User: The target is an HTH arsR-type domain-containing protein from Pseudomonadota: MIFREPDQPQVIPALKVLGEANRLRILCELGLECRPVTDVITATGMGQSNVSFHLRVLREAGFVRAERRGPFIYYCLADPELLHILHDLKQWLDTRQALVAGMDHQLSRPTRPPSAGARTKGG

The starting design is a 90-residue minibinder: GIRIESISVIPLEGTNRYVGRIRYIDKDGKRFKAYVQYKEENGHYRYKFEALQDENGKEVKLSDHKDALREIAKIHREIARELDEELRAQ

The predicted pose of the binder on its target:
């Protein structure tokens, strides 16, 4: 069980790092690219000290790595697999929210199961 | 030839990019993960192989696996075309 206290020194801190909107935006802006801090500032519209702080938190948690490229330092995702993990969590949450919509008075029961080949637009 | 085990394509929320992950088995039975970025430019999605990992998660050189990447390229062209179609439907 991944949540047993003696065996889970890393999971809770990792979730706390990922549970911040600005850090998730930075991860998405990086994607599969390595970018200097100035590019992240421009892409996100956040202030320089804010971006630098969040990159430090992400780096210390092992979610990003830094590379020197000439006179500049570039940041990259440590492992692109993280993006798929986060997406799977989002997909699970979206599906569960639709099913648990007891606050949504129009849902009484599903009448059409999803079929193979269905395509959805992001939203 | 190679054998495809799975394909996953996800959006990078808030950007004009998608990330693809293909798990495949090469002719020698070794497993790999290829990561591909799709980026919208001038109304069309273009793709680029960005990373390749062996089954232990160790990064390997893309240049050492050109034949496998060439076989996979047909799949990525189809995915980019599908993304183009979705873009035009907006």

Where do they meet?

Advisor: The binder's strands lie across the target's Pro80, Glu81, Leu83, His84 and His87, and reach a second stretch from Cys28 to Glu33. All structures and binding outcomes here are predictions from modelled complexes, not measurements.

User: Each mutant alters the binder, starting from the current lead. How do Ile10→Leu, Tyr35→Leu, Glu82→Leu and Glu86→Asp together affect recognition of the target?

Advisor: Ile10 rests on target Leu83, His84 and His87, while Tyr35 meets target Pro80 and hydrogen-bonds to Glu81. The binder's two glutamates make little contact. Predicted recognition worsens sharply, leaving no reliable pose, and no single mutation can be blamed.

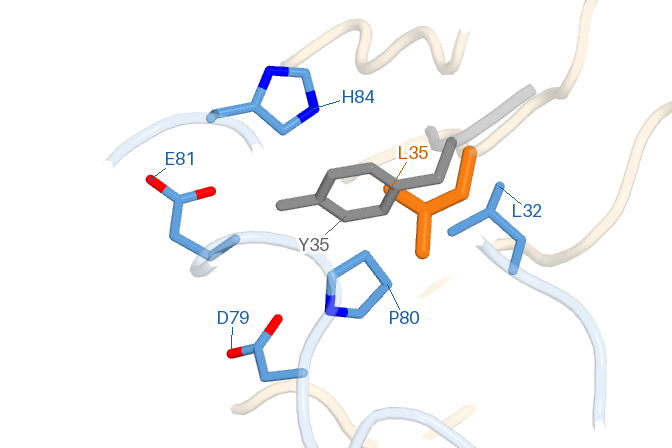
Tyr35→Leu near target Pro80 and Glu81, with the old side chain gray, the new one orange and target residues blue. The close-ups each come from a single predicted structure, whose polar contacts are dashed; a bond that most other predictions lack is treated as absent in the text.

User: Any binding benefit from Arg17→Pro with Glu50→Leu?

Advisor: Arg17 forms salt bridges with target Glu29 and Glu33 and hydrogen-bonds to the Cys28 and Glu29 backbone. Glu50 leans on target Leu32. The pair is a large predicted liability, with no dependable pose. Proline may both remove those bonds and distort the strand, though its effect isn't isolated.

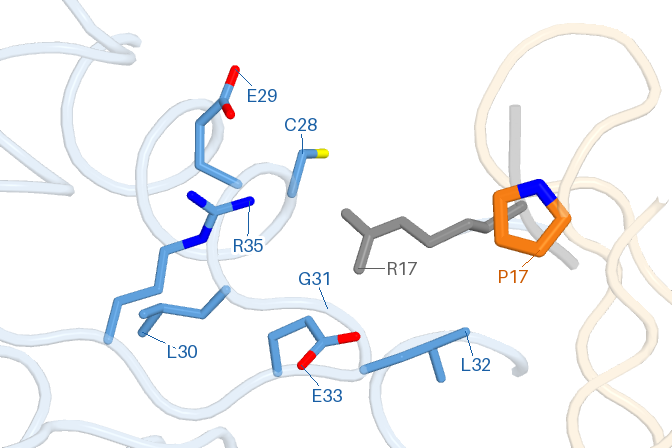
Arg17→Pro near target Cys28, Glu29 and Glu33.

User: Suppose someone swapped in Arg21→Phe and Tyr35→Leu. Would that be an upgrade?

Advisor: Arg21 pairs with target Glu81 and touches His84, while Tyr35 meets target Pro80 and Glu81. The prediction is more of a wash. Phe21 covers all three target residues, Leu35 keeps Pro80, and binder Leu12 gains target Cys28 and Gly31. New packing may offset the lost polar bonds.

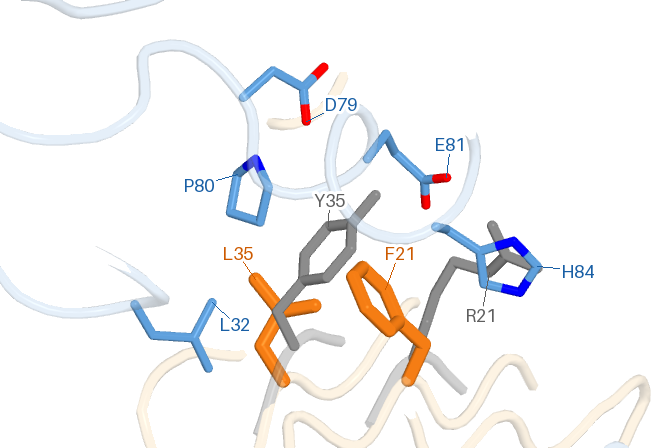
Arg21→Phe and Tyr35→Leu near target Pro80, Glu81 and His84.

User: Is Leu12→Ala with Lys33→Arg favourable or unfavourable?

Advisor: Leu12 sits against target Leu83, and Lys33 forms a salt bridge with target Glu81. The mutant is predicted to be strongly unfavourable, with no trustworthy pose. Lost hydrophobic contact is a plausible cause, but the arginine could contribute.

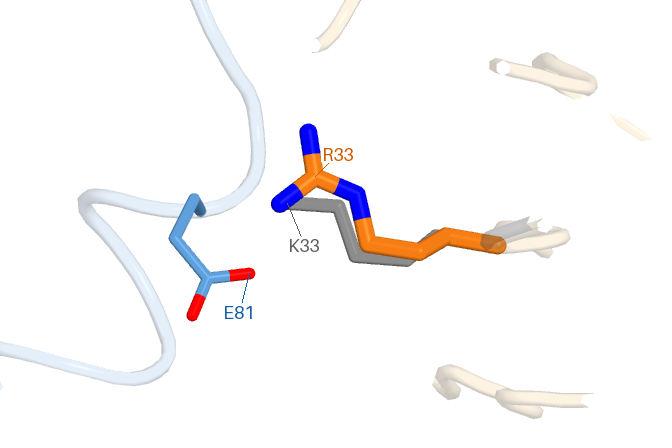
Lys33→Arg near target Glu81, overlaid on the earlier design's pose.

User: How does Pro11→Ser change affinity?

Advisor: Pro11 lies against target His87. Predicted affinity falls. Serine makes no lasting contact, suggesting that the proline ring supplies useful packing or rigidity.

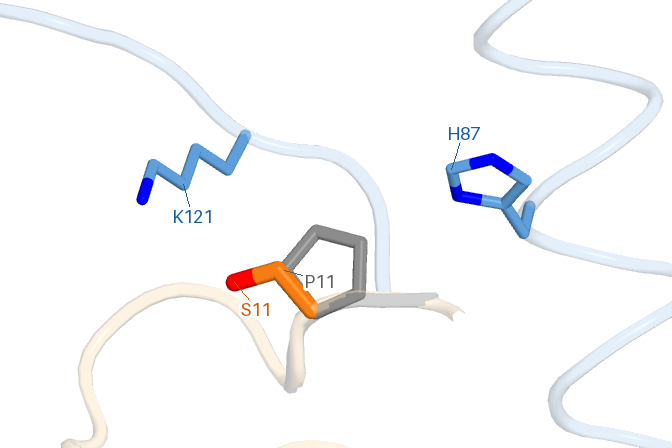
Pro11→Ser with target His87 and Lys121.

User: Does Leu62→Met weaken or strengthen the grip?

Advisor: Leu62, on the binder's helix, has no stable contact with the target. The modelled grip is essentially unchanged. Methionine makes none either, which probably explains it.

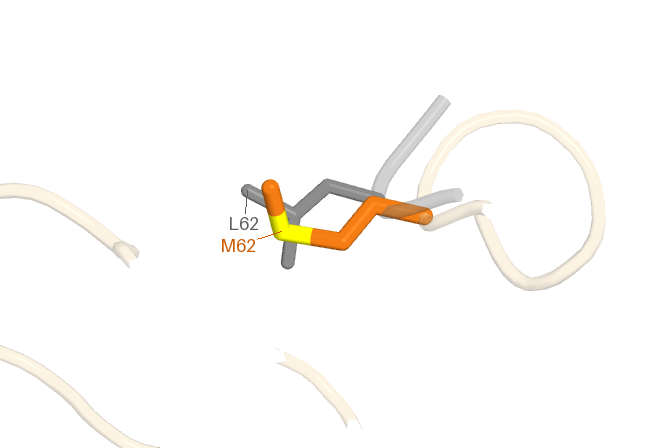
Leu62→Met, with no target residue close enough to draw.

User: How does Gln37→Arg alter recognition?

Advisor: Gln37, on the third strand, touches and hydrogen-bonds to target Glu33. Predicted recognition worsens, although arginine forms a salt bridge with that glutamate. Glutamine's fit may matter more than an added charge.

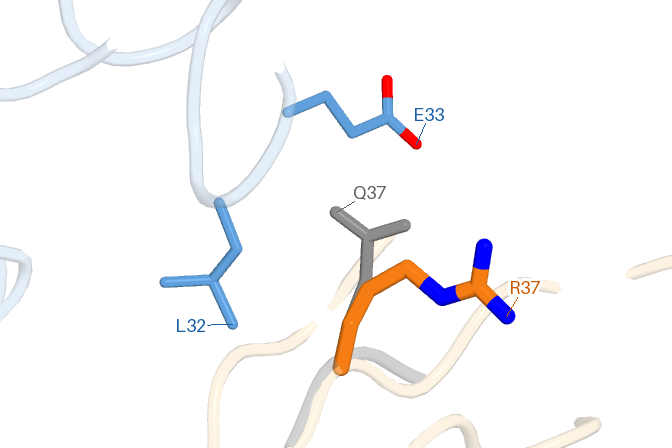
Gln37→Arg near target Leu32 and Glu33.

User: Any benefit from Glu13→Asn?

Advisor: Glu13, in a loop, only grazes target Cys28 and Lys90. The mutation is a predicted liability. Asparagine grazes the same residues, so the contacts don't explain the loss.

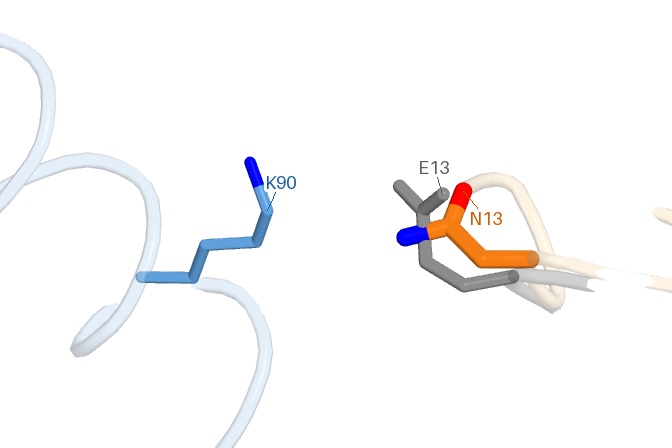
Glu13→Asn near target Lys90.

User: Would swapping in Glu50→Arg be an upgrade?

Advisor: Glu50, on the fourth strand, rests on target Leu32. Yes, it is a predicted upgrade, and this mutant replaces the starting design as the current lead. Arg50 keeps the packing and hydrogen-bonds to Leu32's backbone, while binder Tyr35 gains target His84. Arginine can donate a bond to a backbone carbonyl, unlike glutamate, which may explain the gain.

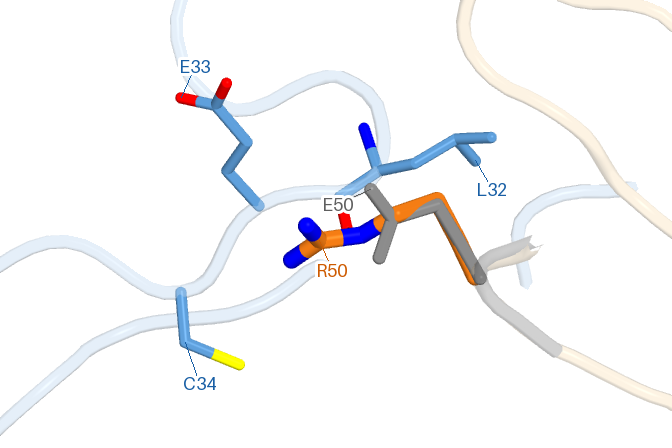
Glu50→Arg near target Leu32, Glu33 and Cys34.

User: State whether Ile10→Val with Arg50→Glu is favourable or unfavourable.

Advisor: Ile10 spans target Leu83, His84 and His87, and Arg50 bonds to the target's Leu32 backbone. The prediction is unfavourable. The shorter valine misses Leu83, and glutamate gives up the backbone bond. Undoing the previous gain probably contributes, so valine's own cost is unclear.

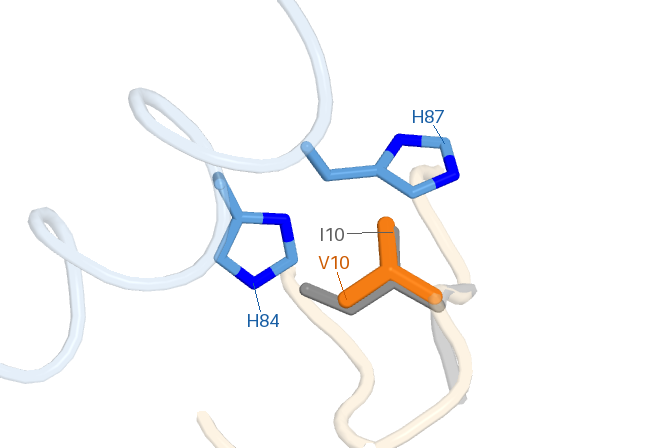
Ile10→Val near target His84 and His87, with the old binder overlaid on the new pose.

User: What does Arg17→Phe do to affinity?

Advisor: Arg17 engages target Glu29, Glu33 and the nearby backbone. Expected affinity drops. Phenylalanine only brushes target Cys28 and Glu29, and this acidic patch seems to prefer a positive hydrogen-bond donor.

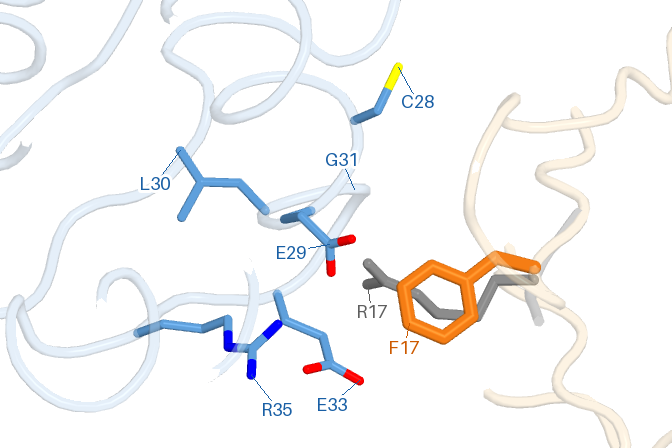
Arg17→Phe near target Cys28, Glu29 and Glu33.

User: Do Leu12→Phe and Tyr35→Glu weaken or strengthen the grip?

Advisor: Leu12 touches target Leu83, and Tyr35 covers target Pro80, Glu81 and His84. The modelled grip weakens greatly, and no convincing pose emerges. Glutamate may be repelled by target Glu81, or phenylalanine may crowd the loop.

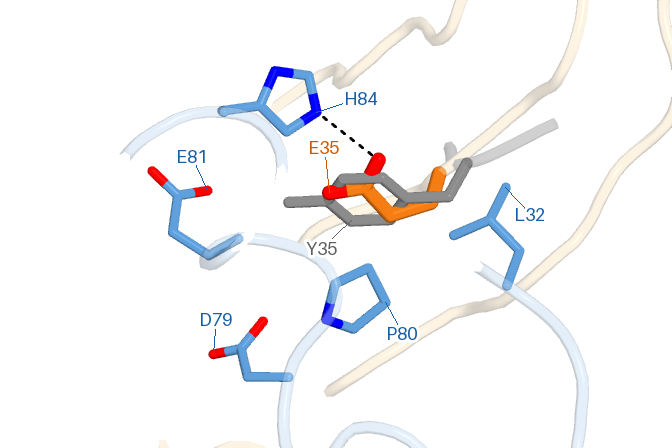
Tyr35→Glu near target Asp79, Pro80 and Glu81.

User: How do Val19→Lys and Gln37→Trp alter recognition?

Advisor: Both original residues contact target Leu32, and Gln37 also bonds to target Glu33. Predicted recognition becomes far worse, with no credible pose. A charge beside the hydrophobic leucine and tryptophan's bulk are both possible causes.

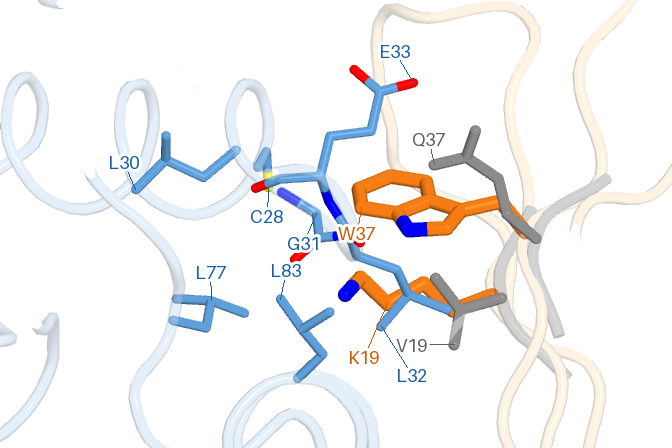
Val19→Lys and Gln37→Trp near target Leu32 and Glu33, overlaid on the earlier design's pose.

User: Any benefit from Arg21→Glu with Gln53→Val?

Advisor: Arg21 pairs with target Glu81, and Gln53 hydrogen-bonds to target Asp79. The mutant is a severe predicted liability. Glu21 still touches target His84 but puts a negative charge beside Glu81. Val53 loses Asp79, and binder Tyr35 loses Glu81 and His84. Since neutral phenylalanine at 21 is tolerated in another mutant, repulsion may matter more than the missing salt bridge, though Val53 could share the blame.

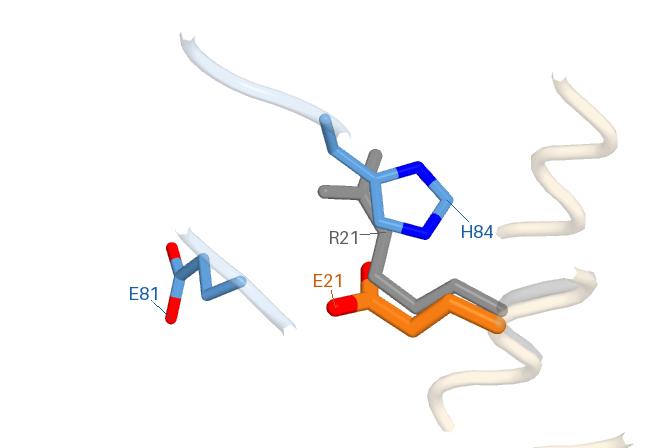
Arg21→Glu near target Glu81 and His84.

User: Suppose Ser8→Asn and Val19→Ala went in. Is that an upgrade?

Advisor: Ser8 hydrogen-bonds to target His84, and Val19 rests on target Leu32. Yes, this is a predicted upgrade and becomes the current lead. Asn8 only skims His84, while Ala19 retains Leu32. Binder Thr15 gains target Glu29 and Arg17 bonds to the target's Leu30 backbone, although binder Lys33 loses its salt bridge. The smaller alanine may let that region settle closer, but neither mutation is tested alone.

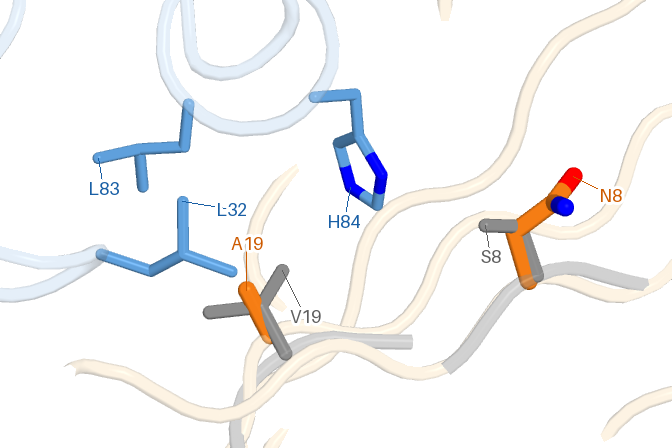
Val19→Ala and Ser8→Asn near target Leu32, Leu83 and His84.

User: Are Glu13→Pro, Arg17→Lys, Val36→Ala and Tyr38→Phe together favourable or unfavourable?

Advisor: Arg17 bonds to the target backbone from Cys28 to Leu30 and pairs with Glu29 and Glu33. Glu13 grazes target Cys28, Val36 grazes target Leu32, and Tyr38 has no lasting contact. The set is predicted to be favourable and becomes the current lead. Lys17 keeps the Glu29 backbone bond and the Glu33 salt bridge, while the other three remain peripheral. Binder Arg50 moves its backbone bond from target Leu32 to Leu77, and Thr15 gains target Cys28. The binder may be better seated, but no one mutation earns the credit.

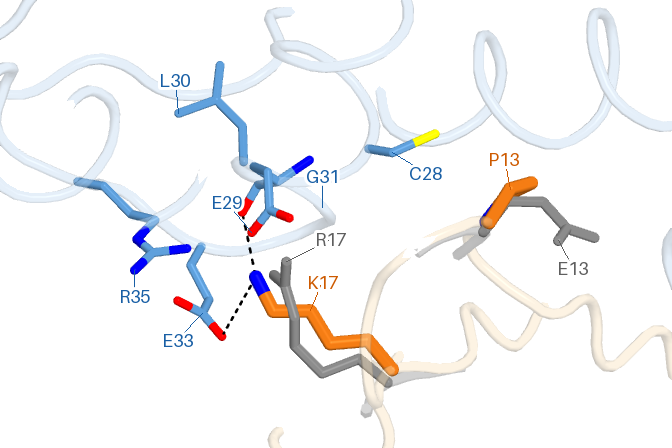
Arg17→Lys and Glu13→Pro near target Cys28, Glu29 and Glu33.

User: Which design comes out best overall?

Advisor: That last mutant, with this sequence: GIRIESINVIPLPGTNKYAGRIRYIDKDGKRFKAYAQFKEENGHYRYKFRALQDENGKEVKLSDHKDALREIAKIHREIARELDEELRAQ

It carries Ser8→Asn, Glu13→Pro, Arg17→Lys, Val19→Ala, Val36→Ala, Tyr38→Phe and Glu50→Arg. Its predicted binding is far better than the starting design's, and its interface is modelled with confidence.

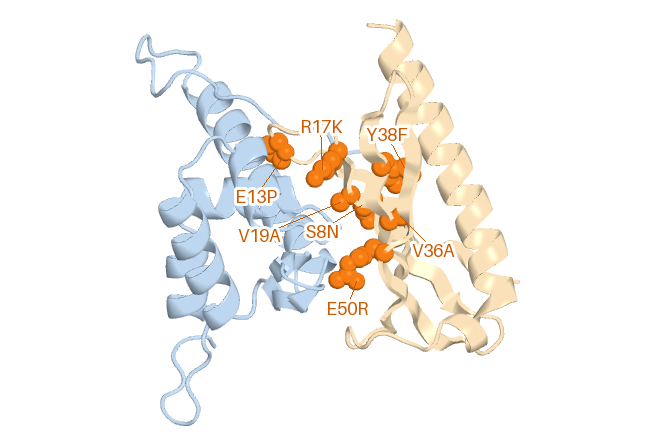
The final complex, with the target pale blue, the binder pale orange and the changed side chains as orange spheres.

User: What does this target want from a binder?

Advisor: The predictions favour hydrophobic packing bordered by positive and polar side chains. Against target Leu83, His84 and His87, they favour keeping the binder's Ile10, Pro11 and Leu12 segment. Target Leu32 suits a small nonpolar residue at binder position 19, plus an arginine at 50 that can reach the target backbone.

Near target Glu29 and Glu33, they favour lysine or arginine at 17 and glutamine at 37. Around target Asp79 to Glu81, the binder's Arg21, Arg23, Tyr35 and Gln53 carry the interface, though Phe21 with Leu35 fares comparably.

They disfavour serine at 11, asparagine at 13, phenylalanine at 17 and arginine at 37. On the less direct evidence of combined mutations, they also argue against acidic residues at 21 or 35, proline at 17, lysine at 19 and tryptophan at 37.